# Mutating a helical minibinder against a sigma-70 region 4 protein

A surface that mixes hydrocarbon with charge poses a double problem: a binder must cover the nonpolar side chains while finding partners for the polar groups between them. The target here, an RNA polymerase sigma-70 region 4 domain-containing protein from Helcococcus, presents such a surface along its helices.

Target sequence: MTFDEVKQWLNRAYKIDELIQLDKKKIQEWNELATSIGSFSNSEKVQSSINTETTFVNKLFKKDEAIEKYNQRIIERYNIKEEIDEVINSIDDNEIVIVLSYRYLEFLSFRKIATLIYSNKSTVQRLHEKGIREVEKILGQRGTLTCDNIVL

Starting design, a 72-residue minibinder: GKERKKELKKLFKKAAKLYKKREKKFKKAEKKKENGGSPRDEYNYEIEKENFKESKKTFKKFKKKFIKALKQ

A model of the two together, with the target as the first chain:
């Protein structure tokens, strides 16, 4: 398994928090729409209430289907993030864990990482390289890396 | 009348189906949260809790409407 293939596997978390937030926003939009629908359908003054009540229930089912779709995507994205976090944190060297966590869970630059750990860019690059090799060993032992697992 | 009773029965049955679905999913999410409480499990619990609360409210609303229609 190449150095670049391991990096690609770790990079699956790139923008994943942003994608989760976008799907959460879609769920919020559906919930706000349903609240508006519920307010109108609960009006006691609607004499053609059976058509309004049918519309309310049908829209509630449509909302339920949409939210389930977005929730499934969010759960899958949490699964990816948790997998990467677990692999990084299984490494026995705490400095490597810190560097890989900043790099692949927060996506900070090597320069920023060096500042945060009171070091220099060369040291961060060396720790990063060692970290990629440690991740390769872990993934090889688990049989995790295939072409299907790398392509998300 | 008869048409109103018939349509309210259909709406009550649909609301009951949704409530039963959401109850099952909420109970599963609750168990997973209690067993580990990962961020994924906590997120899913909150979503299923809100969905279950809404389905329960809708079920009670249409049950009441249908029972009232039966007493005409």
């Amino acid at each position: 398994m190449t150095f670049d293939e391991v990096k690609q596997w770790l990079n699956r978390a790139y923008k994943i928090d942003e994608l989760i937030q976008l799907d959460k926003k879609k769920i919020q939009e559906w919930n706000e729409l349903a609240t508006s629908i519920g307010s109108f359908s609960n009006s006691e003054k609607v004499q053609s209430s059976i058509n309004t009540e049918t519309t309310f229930v049908n829209k509630l089912f449509k909302k339920d289907e949409a939210i389930e779709k977005y929730n499934q995507r969010i759960i899958e994205r949490y699964n990816i993030k948790e997998e990467i976090d677990e692999v990084i944190n299984s490494i026995d060297d705490n400095e490597i864990v810190i560097v890989l966590s900043y790099r692949y869970l927060e996506f900070l630059s090597f320069r920023k990482i060096a500042t945060l750990i009171y070091s220099n860019k060369s040291t961060v690059q060396r720790l990063h390289e060692k970290g990629i090799r440690e991740v390769e060993k872990i993934l090889g032992q688990r049989g995790t890396l295939t072409c299907d697992n790398i392509v998300l | 009348g008869k048409e109103r009773k018939k349509e309210l029965k259909k709406l009550f049955k649909k609301a009951a189906k949704l409530y039963k679905k959401r109850e099952k999913k909420f109970k599963k999410a609750e168990k997973k949260k209690e067993n580990g409480g990962s961020p994924r499990d906590e997120y899913n619990y909150e979503i299923e809790k809100e969905n279950f609360k809404e389905s329960k409210k809708t079920f009670k609303k249409f049950k009441k409407k249908f029972i009232k229609a039966l007493k005409q």

The structures and outcomes described here are computational predictions, plausible but not verified by experiment. In the starting model, the binder's first helix runs along the target from Ile50 to Glu68. Its second helix reaches from the target's Glu53 and Phe56 to Tyr78 and Glu82. Each step mutates the best design so far and is compared with it.

## Step 1: L11M/K14M/Y43K

L11M/K14M/Y43K is expected to reduce affinity sharply. Beforehand, the binder's Leu11 and Lys14 flank the target's Val57, with Lys14 also hydrogen bonding to its Asn58. Binder Tyr43 lies against the target's Ile74 and Tyr78. The variant has no reliably modelled binding position, so the loss cannot be traced to any one mutation.

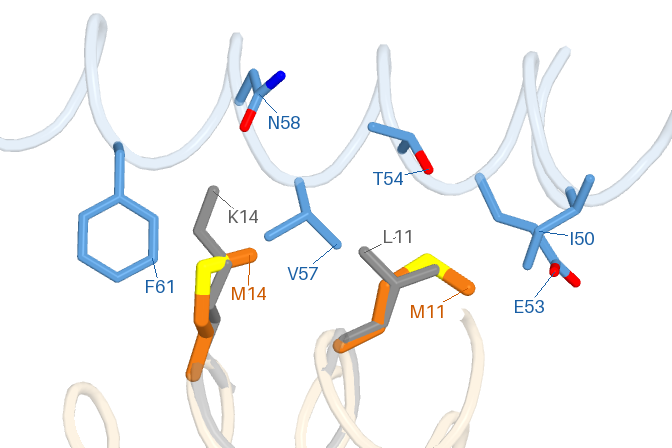
L11M/K14M overlaid on the earlier pose near target Thr54, Val57 and Asn58, with old side chains gray, new ones orange and target residues blue. In every panel, a dashed line is a polar contact in that particular model; the text counts only contacts that most of the models share.

## Step 2: L18K/R40Y

A large drop in affinity is expected from L18K/R40Y. The first mutation puts a charge where the binder's leucine touches target Phe61. The second removes an arginine that pairs with target Glu82. Either could be costly, but the model settles on no convincing complex to tell them apart.

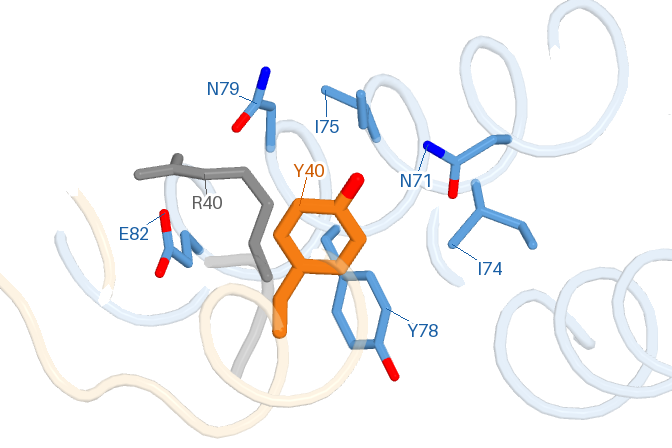
R40Y beside the target's Ile75, Tyr78, Asn79 and Glu82.

## Step 3: L11V/R22F

L11V/R22F is expected to reduce affinity greatly. Valine has less reach than the leucine resting on the target's Glu53, Thr54 and Val57. Phenylalanine cannot replace the arginine's salt bridges to target Asp64 and Glu68. These are possible causes only, since the variant's placement is uncertain.

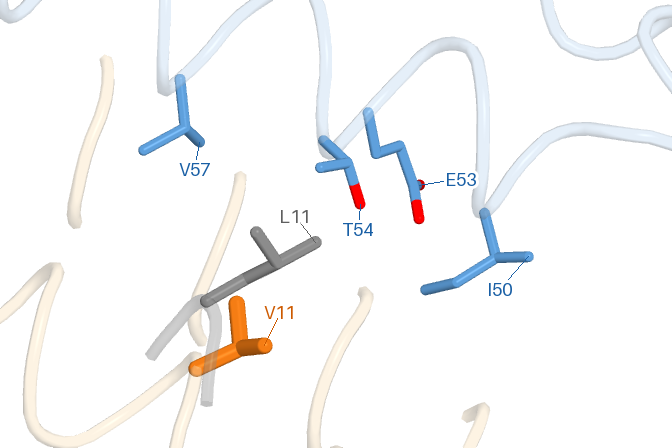
L11V superimposed on the earlier pose, with target Glu53, Thr54 and Val57.

## Step 4: N44L

N44L is expected to enhance affinity. The binder's Asn44 hydrogen bonds to target Asn71 and touches target Ile75. Leucine gives up the bond and keeps the packing, while binder Ile47 comes to rest on the target's Asn71. A hydrocarbon neighbour probably suits the target's isoleucine better than an amide does. The mutation is carried forward.

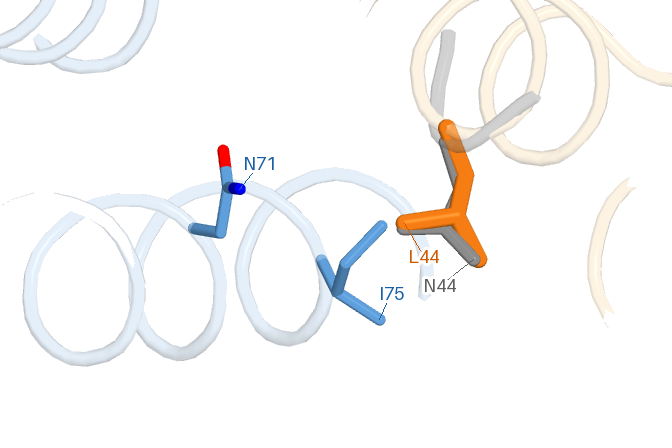
N44L next to the target's Asn71 and Ile75.

## Step 5: K21L/R22A/K61A

With K21L/R22A/K61A, affinity is expected to fall steeply, and no dependable pose emerges. The binder loses the Lys21 salt bridge to target Asp64 and the Arg22 bridges to target Asp64 and Glu68. Its Lys61 only grazes the target, which makes the missing ion pairs the likelier explanation.

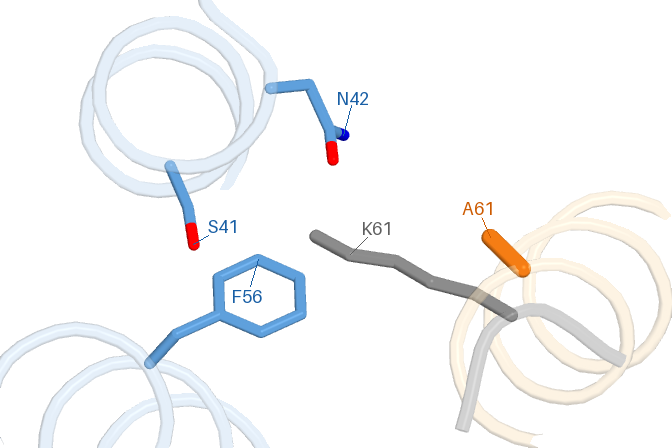
K61A placed on the earlier pose, near target Ser41, Asn42 and Phe56.

## Step 6: Y43H

Y43H is expected to leave affinity about the same. Like the tyrosine, the histidine packs against the target's Lys24, Ile74 and Tyr78 and hydrogen bonds to its Asn71, although some packing on that asparagine disappears. A smaller polar ring apparently does much the same job. The best design so far retains Tyr43.

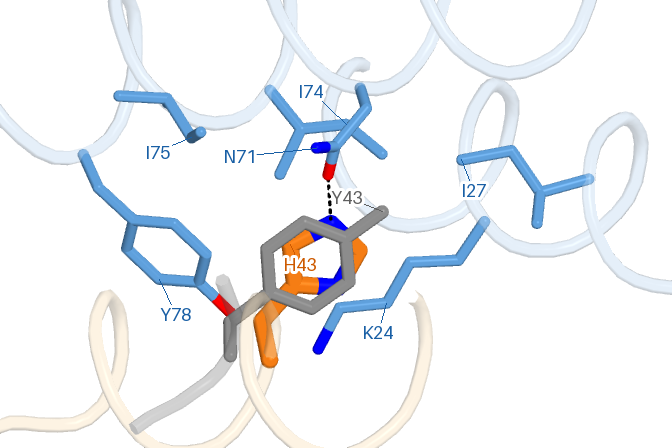
Y43H among the target's Lys24, Asn71, Ile74 and Tyr78.

## Step 7: R22N/Y43H/T58A

R22N/Y43H/T58A is expected to reduce affinity substantially. Binder Asn22 offers only a hydrogen bond to target Asp64, where arginine forms salt bridges with both Asp64 and Glu68. Binder Ala58 still touches target Leu60, but polar links to the target's Asn58 and Lys63 vanish elsewhere. Since Y43H alone changes little, suspicion falls on the other mutations, especially the lost charge.

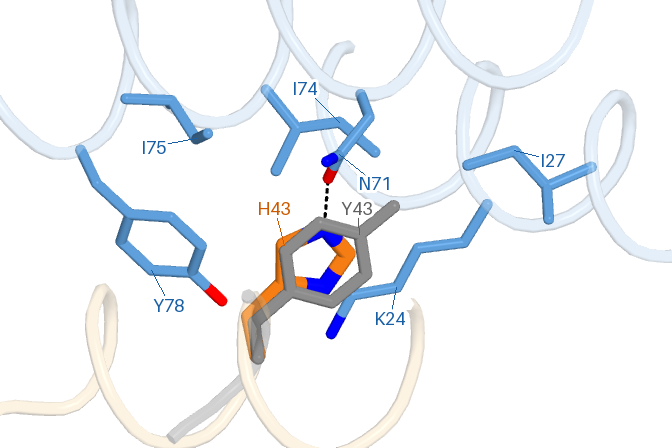
Y43H in this variant, with target Lys24, Asn71, Ile74 and Tyr78.

## Step 8: E7L/I47P/F62L

Much lower affinity is expected for E7L/I47P/F62L, which the model cannot place with confidence. The binder's Glu7 originally touches target Ile50, and its Ile47 touches target Ile27 and Asn71. Proline may distort the second helix, while leucine may cover the target's Phe56 and Val57 less fully than phenylalanine does.

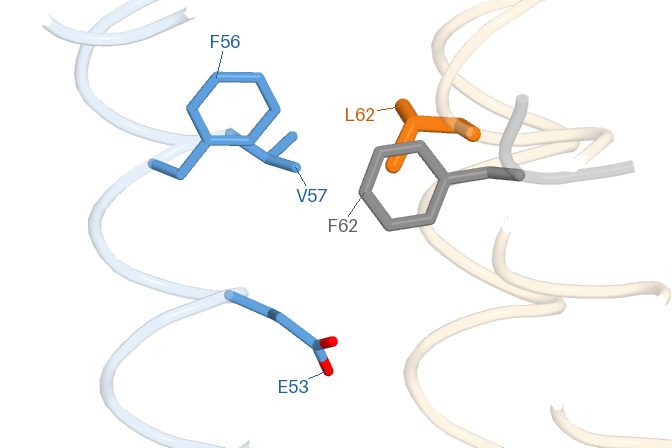
F62L beside the target's Glu53, Phe56 and Val57.

## Step 9: L11F/F62E

L11F/F62E is expected to reduce affinity severely. The binder's Leu11 and Phe62 converge on target Glu53 and Val57 from different helices. A bulkier residue at 11 could crowd this junction, and glutamate at 62 would bring a negative charge near the target's own. No trustworthy pose is available to confirm either idea.

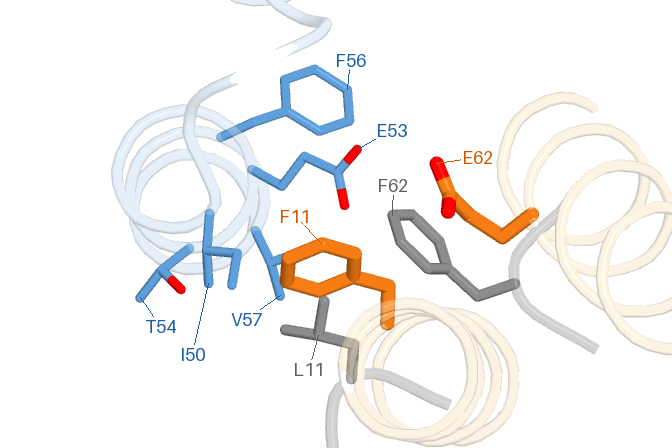
L11F/F62E around target Glu53, Thr54, Phe56 and Val57.

## Step 10: K21E/R40Y/L44M

For K21E/R40Y/L44M, the expectation is a major reduction in affinity. Binder Glu21 cannot keep the lysine's salt bridge to target Asp64. Binder Tyr40 still packs on target Ile75 and Tyr78 but loses the polar links to Asn79 and Glu82. Methionine at 44 preserves contact with the target's Ile75, so the charge changes look more responsible.

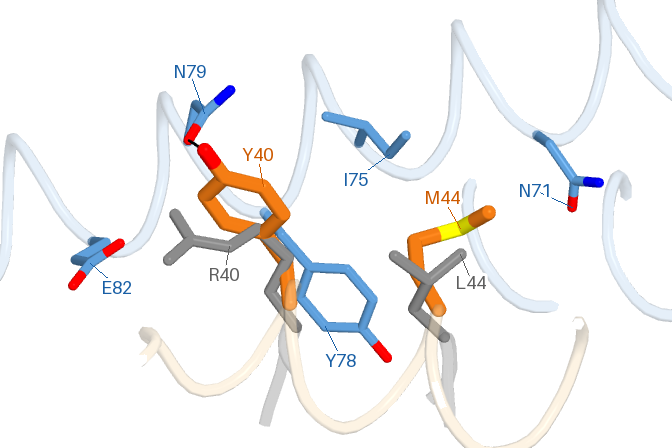
R40Y/L44M with the target's Asn71, Ile75, Tyr78 and Glu82.

## Step 11: R40Q

R40Q alone is expected to reduce affinity markedly. Glutamine keeps the hydrogen bond to target Asn79 but loses the arginine's packing on Ile75 and Tyr78 and its salt bridge to Glu82. The hydrogen bond evidently is not enough: this position seems to need length, positive charge or both.

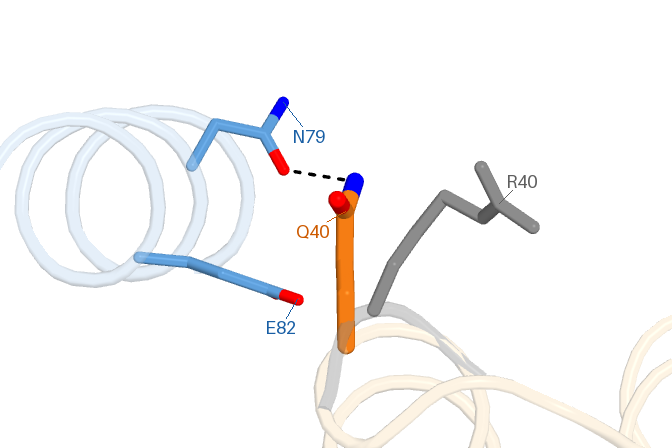
R40Q near target Asn79 and Glu82, with the old binder superimposed on the new pose.

## Step 12: K61Y

No appreciable change in affinity is expected from K61Y. The binder's lysine hardly meets the target, whereas tyrosine packs on target Ile37 and Phe40 and hydrogen bonds to Glu53. Binder Lys57 also reaches the target's Ile37, while binder Lys65 stops packing on Glu53. The contacts do not explain the lack of gain, and the mutation is set aside.

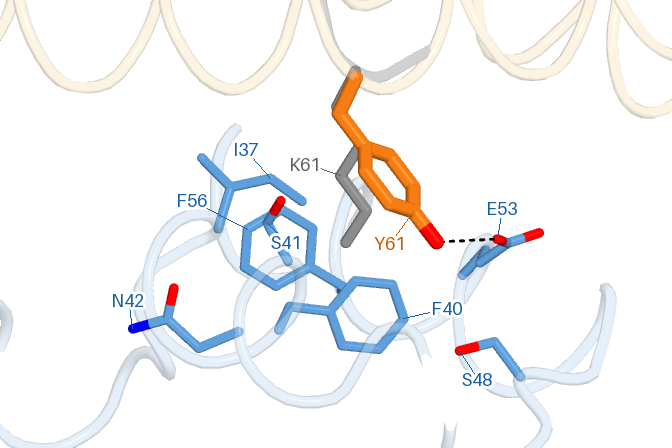
K61Y beside the target's Ile37, Phe40 and Glu53.

## Step 13: S38G/L44A/K61R

S38G/L44A/K61R is expected to reduce affinity by a wide margin. Glycine in the binder's loop forfeits the serine's hydrogen bond to target Glu82, and alanine scarcely reaches target Ile75. Binder Arg22 also loses its pairing with target Glu68. New salt bridges from binder Arg61 to the target's Glu44 and Glu53 apparently cannot compensate.

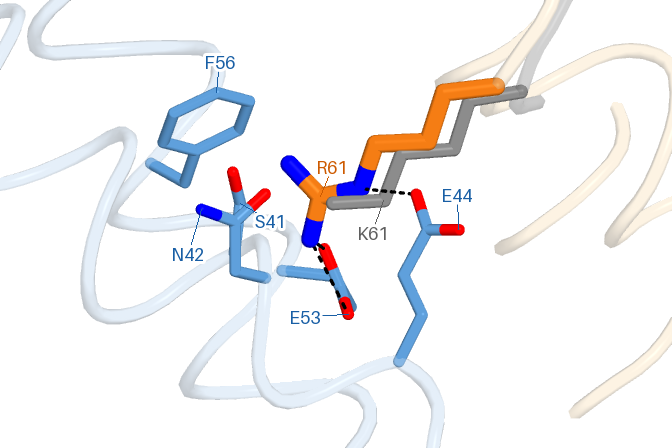
K61R with target Ser41, Glu44 and Glu53.

## Step 14: R40K/N51I

R40K/N51I is expected to enhance affinity. Binder Lys40 remains long and positive, packing on target Tyr78 and hydrogen bonding to Asn79, though it loses the Glu82 salt bridge and the Ile75 contact. Binder Ile51 packs on target Ile67, which the asparagine only brushes. That nonpolar pairing could explain the gain, but neither mutation is tested alone. Both are kept.

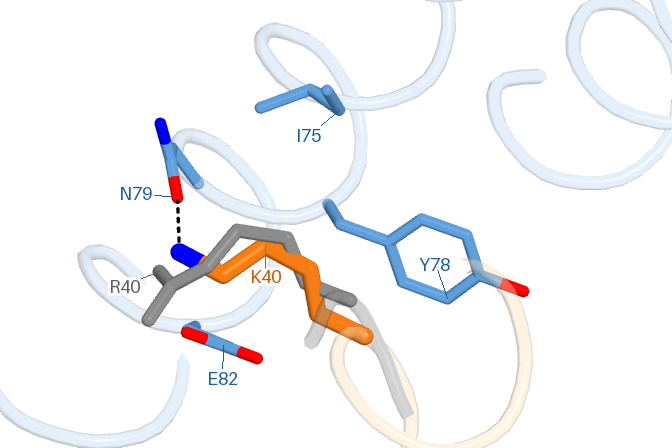
R40K alongside the target's Ile75, Tyr78, Asn79 and Glu82.

## Step 15: K65N/A69G

Affinity is expected to stay essentially level with K65N/A69G. The binder's Lys65 rests on target Ser41 at this stage, and its Ala69 just skims target Ser49 and Glu53. Neither replacement makes a lasting contact, suggesting that this end of the helix contributes little. The best design so far is unchanged.

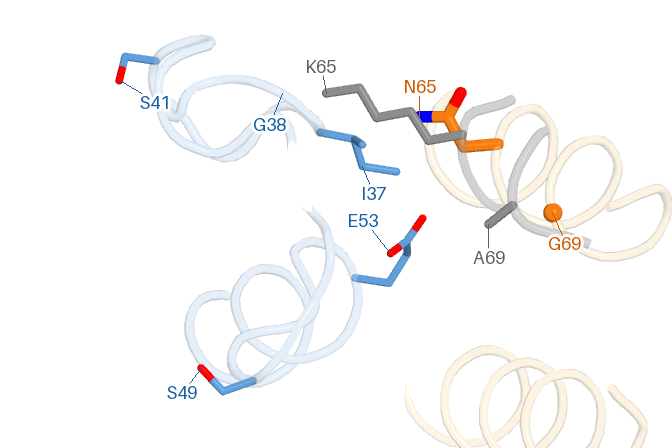
K65N/A69G near target Ser41, Ser49 and Glu53.

## Step 16: K25E/E54A/K57R

K25E/E54A/K57R is expected to reduce affinity. Reversing the charge at binder position 25 breaks a salt bridge to target Glu68, although binder Lys21 now pairs with that residue. Binder Ala54 keeps contact with target Asn31 but loses Ala34, and binder Arg57 only grazes target Thr35. The charge reversal is a plausible, unisolated cause.

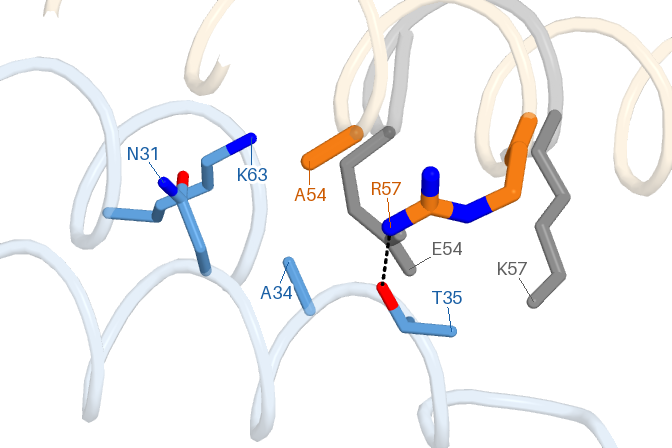
E54A/K57R beside the target's Asn31, Ala34 and Thr35.

## Step 17: E7V/I47F/K61Y

Enhanced affinity is expected from E7V/I47F/K61Y. Binder Val7 keeps the contact with target Ile50 and sheds a charge. Binder Phe47 spans the target's Ile27, Ile67 and Asn71, where isoleucine reaches only Ile27. Binder Tyr61 again covers target Ile37 and Phe40 and hydrogen bonds to Glu53. Because K61Y makes little difference by itself in step 12, the gain may come from its companions or from the combination. All three are carried forward.

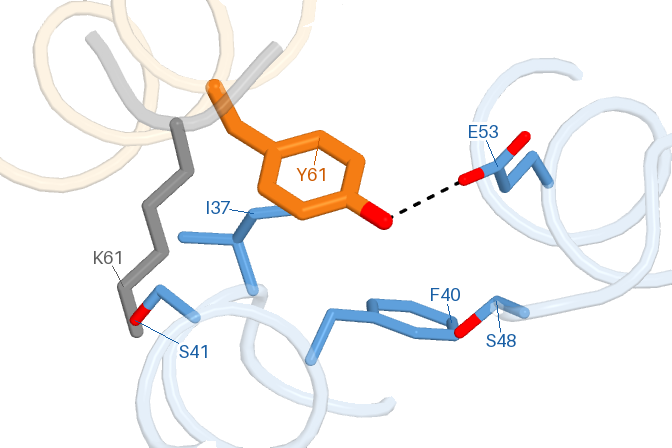
K61Y near target Ile37, Phe40 and Glu53, with the old binder overlaid on the new pose.

## Step 18: Y43D/K64R

Y43D/K64R is expected to reduce affinity. Binder Asp43 gains a salt bridge to target Lys24 and a hydrogen bond to Tyr78, but gives up the tyrosine's contacts with Asn71, Ile74 and Ile75. The binder's Lys40 and Leu44 also slip off the target's Ile75. Neither residue at binder position 64 holds a steady contact, so the missing ring is the likelier cause.

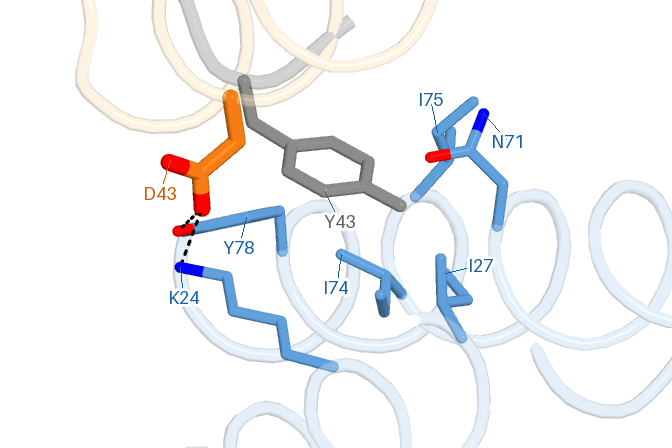
Y43D among target Lys24, Asn71, Ile74, Ile75 and Tyr78.

## The final design

The best design overall comes from step 17 and carries E7V/R40K/N44L/I47F/N51I/K61Y. Its interface is modelled with confidence, and its affinity is expected to be far higher than the starting design's.

Final sequence: GKERKKVLKKLFKKAAKLYKKREKKFKKAEKKKENGGSPKDEYLYEFEKEIFKESKKTFKYFKKKFIKALKQ

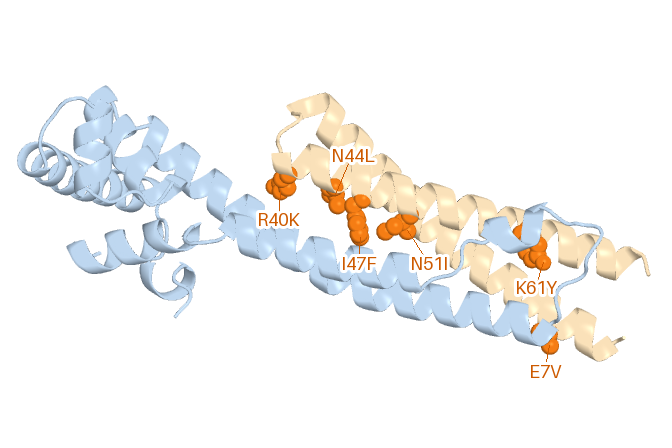
The final complex, with the target pale blue, the binder pale orange and the side chains that differ from the start as orange spheres.

## What this target wants from a binder

The predictions favor nonpolar packing along the second helix. Leucine at binder position 44 suits target Ile75, while isoleucine at 51 and phenylalanine at 47, each introduced with other mutations, cover target Ile67. Binder position 43 does best with a ring that can hydrogen bond to target Asn71, either tyrosine or histidine. Position 40 favors a long, positive side chain, arginine or lysine, lying against target Tyr78 and reaching Asn79.

The modelled results also favor keeping the binder's Leu11, Leu18 and Phe62 against the target's Phe56, Val57, Leu60 and Phe61, and its Lys21, Arg22 and Lys25 opposite target Asp64 and Glu68. Every variant altering these residues fares worse, though always with several mutations at once. Binder positions 65 and 69 appear tolerant, and tyrosine at 61 fits without a demonstrated benefit of its own.

The predictions argue against removing positive charge opposite the target's acidic residues, placing proline in the second helix, or trading broad packing for a new salt bridge.